User: The target is a sulfurtransferase from Pseudomonadota: MSDFPYAPAGWSVSDAEAIAAKEGINLTDDHWELIRALQEYYSKAEFPKLREITDALEERFHAKGGMKYLHMAIPAGPIAQGCRLAGLKVPAGSIDPSFGTAA
The starting minibinder is: GPINLSDEEVRRLFREVFPEHPEIAEEAFEMYLALGGNPEGLLEAVEFAADDPEFRDKKDEFLKKFLELLKQQ

In silico complex, binder last:
Amino acid sequence: MSDFPYAPAGWSVSDAEAIAAKEGINLTDDHWELIRALQEYYSKAEFPKLREITDALEERFHAKGGMKYLHMAIPAGPIAQGCRLAGLKVPAGSIDPSFGTAA
Amino acid sequence: GPINLSDEEVRRLFREVFPEHPEIAEEAFEMYLALGGNPEGLLEAVEFAADDPEFRDKKDEFLKKFLELLKQQ
């Protein structure tokens, strides 16, 4: 079986299902395709970058409308939620982790 | 506490700081949404937009205006 040939070590479908349950969403075909797209990009990227993720998702979902479609289909954030579901970490810049705690 | 700004208020902030480049401002806002529309995602969207030198020069202005909006909570 190779539905997720680029999955990171230790990841399984049940990990995505557990996260979906925790976050209150139902996994659709779009979620599974998003997971596959992210896992494939990360498997081939030496240093994952947000702009390259966007390009990969625009290409993978081109027939449905690209990132615009993904924003509608995955309103919690297709990159952030997609990475959590896929067992991946969103690329981070040099951001002070204390920002936003003033709120 | 959670940030109590609407997505439209964040969109307006990006456009207000970058009036000469609405396409860059919109791209940054869309990244903010893609990252979950939260404070950590906002910081990452700002860094994503800072690839453009004109945005980079206005990053501090953006962050100061953002903090000002939070104080109105």
How does it sit?

Reply: It binds mainly through helices 2 and 3. The binder's Met31, Leu35 and Phe48 gather around the target's Leu50, while its Glu27 and Asp51 form salt bridges with the target's Arg51. Binder Ala34 lies against target Pro78 and Ile79, and binder Leu43 reaches target Ile95 and Phe99. All structures and outcomes here are computed predictions, with no assay behind them.

User: What does methionine in place of the binder's Glu30 do?

Reply: It is predicted to be helpful. This helix 2 glutamate only grazes the target's His71, whereas methionine rests against it and adds a backbone hydrogen bond. A flexible, nonpolar chain probably suits the ring better. This mutant becomes the baseline.

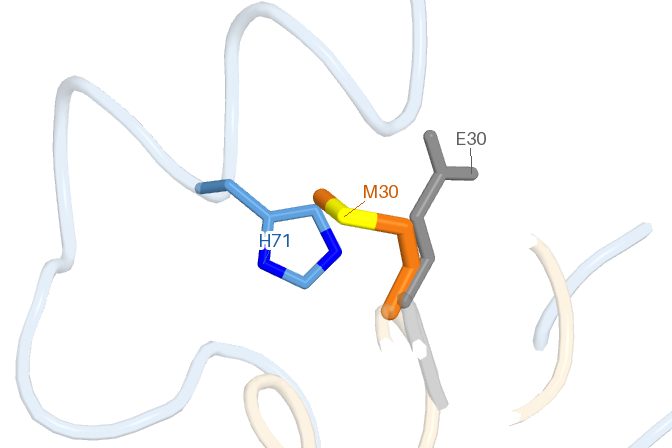
Methionine in place of Glu30 beside target His71, with the old side chain gray, the new one orange and target residues blue. Only one of the repeated predictions is pictured each time, with dashes for its possible hydrogen bonds; only those that persist from model to model count as bonds in the text.

User: And alanine in place of Arg15?

Reply: That is a predicted gain, and it is kept. Neither residue at this helix 1 position holds a contact with the target, so the effect is presumably indirect. Elsewhere, binder Glu47 gains hydrogen bonds to target Ser94, including its backbone, while binder Asp51 loses its salt bridge.

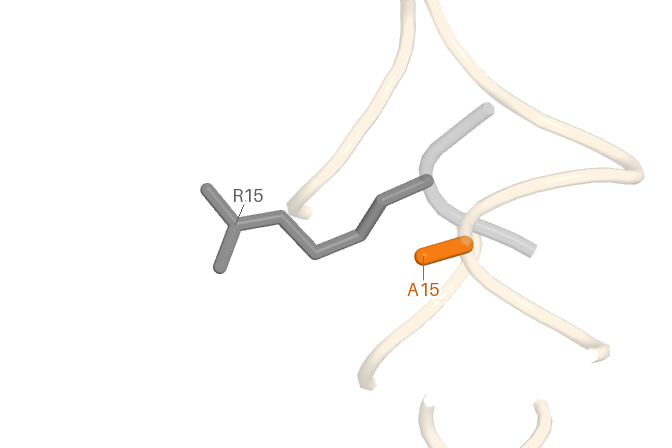
Alanine in place of Arg15, with no target residue near enough to draw.

User: What about tyrosine in place of Phe48, with alanine in place of Phe55?

Reply: The pair is computed to be favorable, and both join the baseline. In helix 3, tyrosine keeps phenylalanine's contacts with target Leu50 and Arg51, including a backbone hydrogen bond to Arg51. Loop position 55 has no lasting target contact either way. The contacts don't explain the gain, and neither substitution can be credited alone.

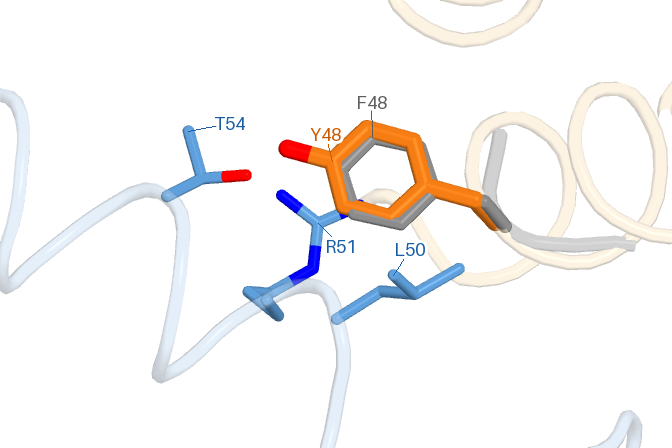
Tyrosine in place of Phe48, with target Leu50, Arg51 and Thr54.

User: Tryptophan in place of Gly36?

Reply: It brings a large predicted loss. This loop glycine skims the target's Ala76, Gly77 and Ala80. Tryptophan leans on Ala76 and binder Leu35 gains contact with target Ile79, but the binder's Asp60 and Leu63 leave target Phe99. The bulky ring may shift how the binder sits.

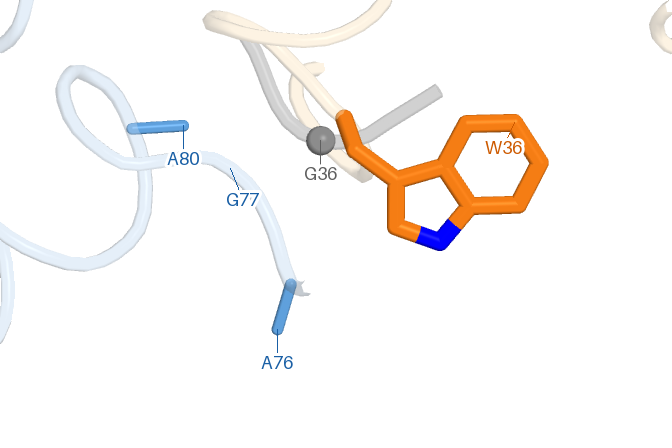
Tryptophan in place of Gly36, with target Ala76, Gly77 and Ala80.

User: How does tryptophan in place of Tyr48 fare?

Reply: It is predicted to be very harmful. Tryptophan still meets target Leu50 and Arg51, but the backbone hydrogen bond to Arg51 disappears. The site seems to fit a single ring better than a fused pair.

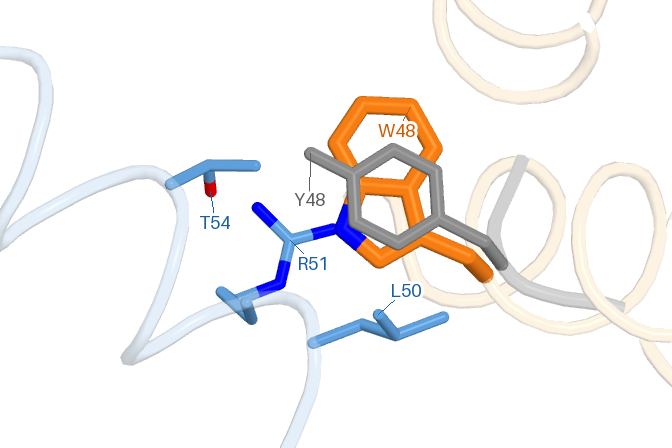
Tryptophan in place of Tyr48, with target Leu50, Arg51 and Thr54.

User: Aspartate in place of Gly36, plus phenylalanine in place of Tyr48?

Reply: Together they are computed to be strongly unfavorable. Aspartate forms a salt bridge with target Arg84, phenylalanine retains tyrosine's contacts, and binder Leu35 picks up target Ile79, so the contacts don't account for the result. Losing glycine's flexibility, tyrosine's hydroxyl or both could be responsible.

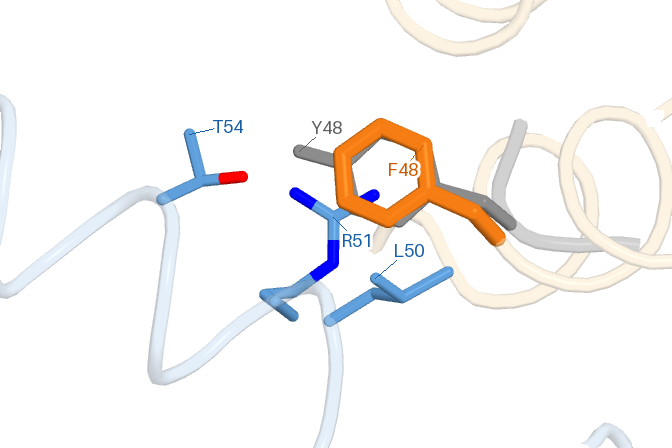
Phenylalanine in place of Tyr48, with target Leu50, Arg51 and Thr54.

User: What happens with phenylalanine in place of the binder's Leu67?

Reply: It is predicted to be harmless, with no real gain, so leucine stays. In helix 4, leucine touches target Phe99, and phenylalanine reaches Ile95 as well. Either hydrophobic side chain seems adequate.

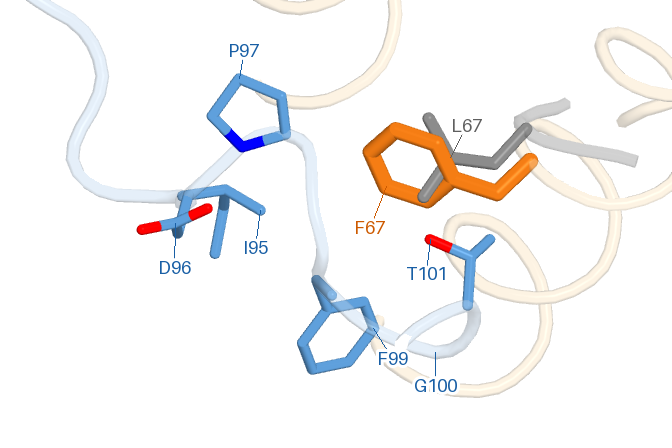
Phenylalanine in place of Leu67, with target residues including Ile95 and Phe99.

User: Lysine in place of Met31?

Reply: A large predicted loss follows. Methionine spans the target's Leu50 and Ile79 from helix 2, and with lysine the binder has no reliable placement. Burying a charge between two nonpolar residues is probably costly.

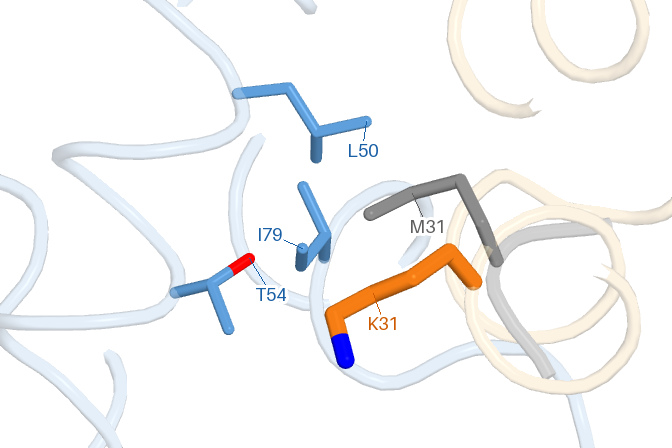
Lysine in place of Met31, with target Leu50, Thr54 and Ile79.

User: Serine in place of Leu33, along with glutamine in place of Asp52?

Reply: This mutant is computed to be highly unfavorable, and its position on the target becomes uncertain. Leu33 in helix 2 only brushes target His71 and Gly77, as Asp52 in a loop does target Arg51. Such light contacts explain little, and the two effects can't be separated.

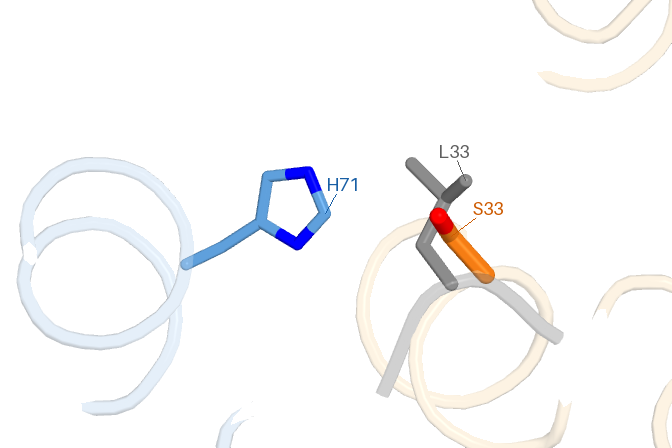
Serine in place of Leu33, with target His71.

User: And alanine in place of Leu43?

Reply: The predicted effect is neutral, and the baseline stands. Alanine still touches target Ile95 from helix 3, and binder Glu44 gains a hydrogen bond to the backbone of target Gly93. Binder Glu47 slips off Ile95, and binder Asp60 and Leu63 off target Phe99, so those contacts appear dispensable here.

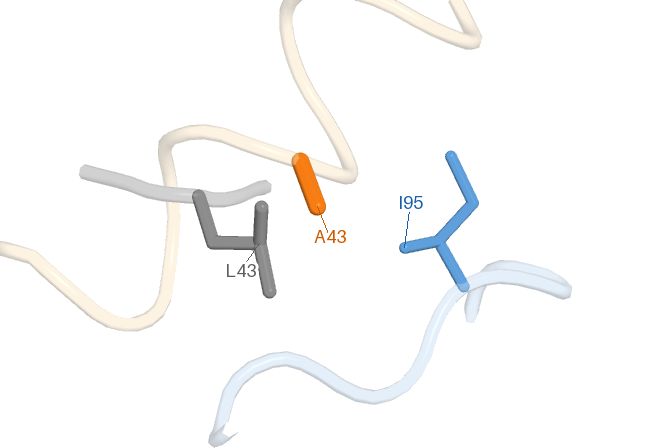
Alanine in place of Leu43, with target Ile95.

User: What about glutamine in place of Glu47?

Reply: It is predicted to be severely harmful. From helix 3, glutamate lies along target Gly93, Ser94 and Ile95 and hydrogen-bonds to Ser94. Glutamine loses those bonds and only skirts the loop. Binder Glu44 gains a bond to target Gly93, but binder Asp60 and Leu63 each lose a contact. The shapes are similar, so the carboxylate, a stronger hydrogen-bond acceptor, is probably what matters.

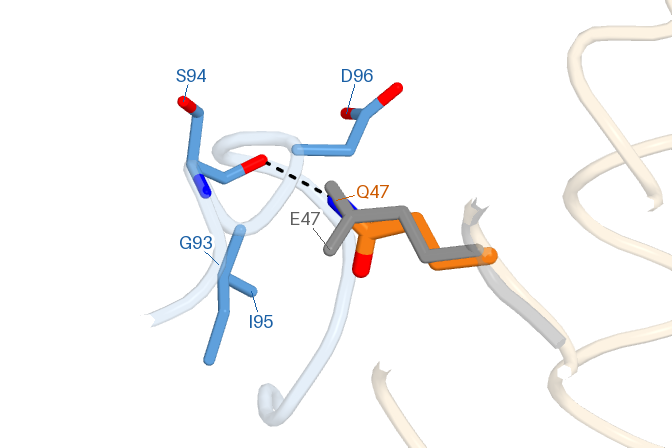
Glutamine in place of Glu47, with target Gly93, Ser94, Ile95 and Asp96.

User: Valine in place of Ala34, with tryptophan in place of Asp51?

Reply: The combination is a large predicted loss, leaving no dependable binding arrangement. In helix 2, Ala34 sits close enough for its backbone to hydrogen-bond with the backbones of target Ile79 and Ala80, while Asp51 in helix 3 hardly reaches target Arg51. Branched valine might crowd that approach, but tryptophan could also be responsible.

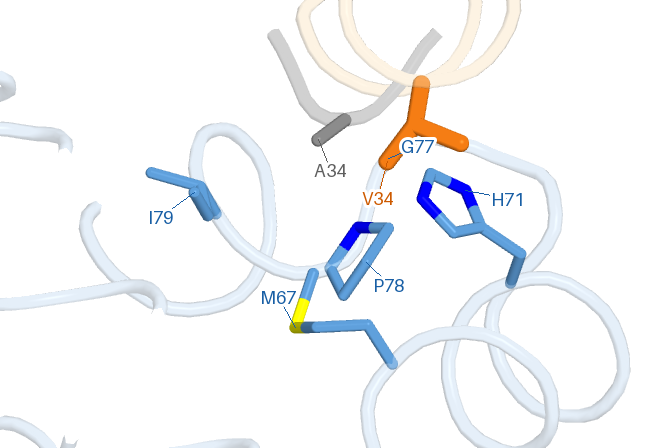
Valine in place of Ala34, laid onto the earlier design's pose, with target residues including Pro78 and Ile79.

User: Glutamate in place of Ala34?

Reply: This is computed to be very unfavorable, and the binder finds no convincing fit. Alanine's methyl tucks against target Pro78 and Ile79. A longer, charged chain probably prevents the two backbones from meeting.

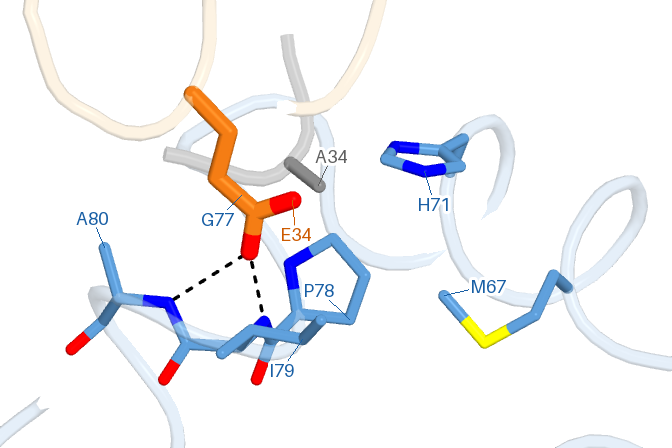
Glutamate in place of Ala34, with target residues including Pro78, Ile79 and Ala80.

User: Arginine in place of Tyr48?

Reply: The predicted loss is large, with the docking left unresolved. Arginine removes the ring that lies against target Leu50 and Arg51, and its positive charge may repel Arg51.

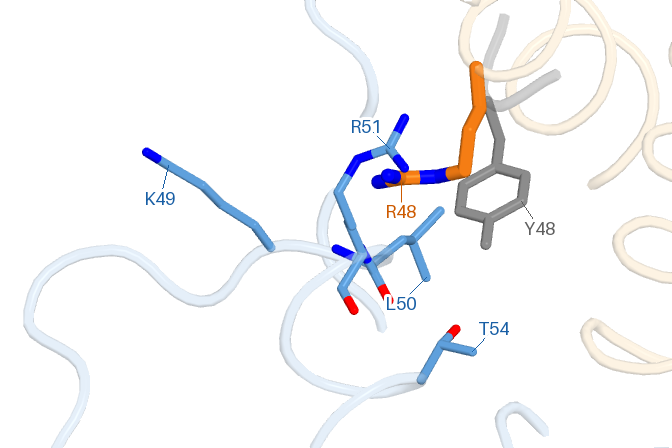
Arginine in place of Tyr48, with target Lys49, Leu50, Arg51 and Thr54.

User: How about leucine in place of Met31?

Reply: It is predicted to be very harmful. Leucine keeps target Leu50 but misses Ile79, while binder Glu47 and Asp60 lose contact with target Gly93 and Phe99, respectively. Taken with lysine, this suggests the site needs a side chain that is both nonpolar and long.

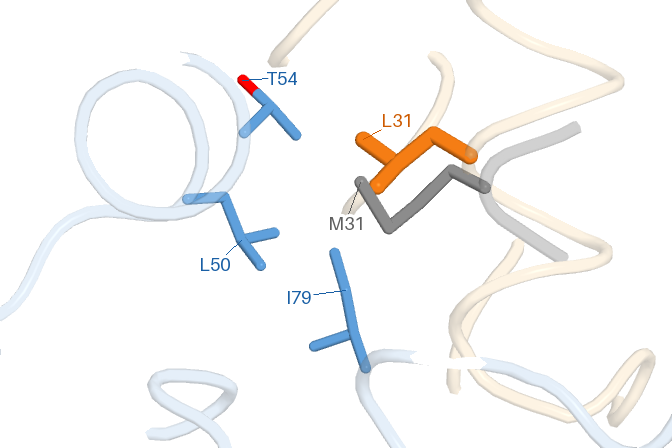
Leucine in place of Met31, with target Leu50, Thr54 and Ile79.

User: Alanine in place of Leu35?

Reply: That is computed to be strongly unfavorable. Leucine presses against target Leu50 from helix 2, and with alanine no trustworthy complex emerges. The shorter side chain likely leaves a gap in the hydrophobic patch.

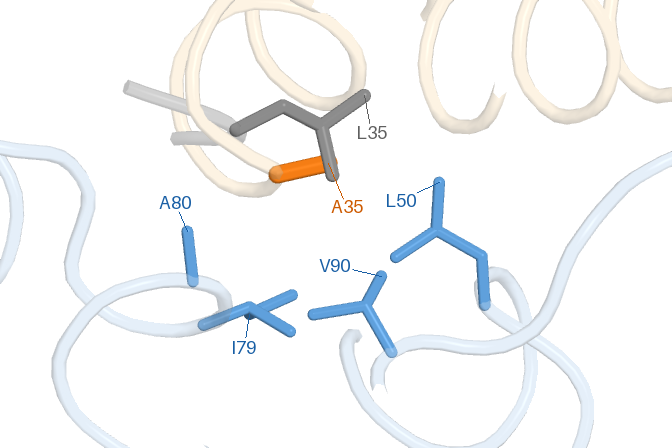
Alanine in place of Leu35, with target Leu50, Ile79, Ala80 and Val90.

User: Which design comes out best?

Reply: The baseline carrying Ala15, Met30, Tyr48 and Ala55, a large predicted gain over the start, with a confidently modelled interface.
Its sequence is: GPINLSDEEVRRLFAEVFPEHPEIAEEAFMMYLALGGNPEGLLEAVEYAADDPEARDKKDEFLKKFLELLKQQ

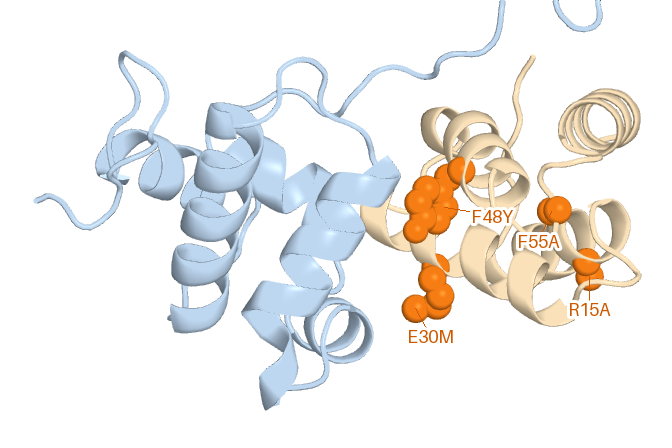
The final complex, with the target pale blue, the binder pale orange and side chains that differ from the start as orange spheres.

User: What does this target want from a binder?

Reply: The predictions favor nonpolar cover for the target's Leu50 and Ile79, supplied by the binder's long Met31 and bulky Leu35. They favor a small Ala34 that lets the backbones pair, Met30 against target His71, and Glu47's carboxylate at target Ser94. Binder position 48 suits a single aromatic ring beside target Arg51, with tyrosine in the best design. Glu27 keeps its salt bridge to that arginine, though it is never varied.

Near target Ile95 and Phe99 there is more latitude: the binder tolerates alanine at 43 and phenylalanine at 67. The predictions argue against charge at binder positions 31 and 34, shorter side chains at 31 and 35, bulk at 36, an amide at 47, and tryptophan or arginine at 48.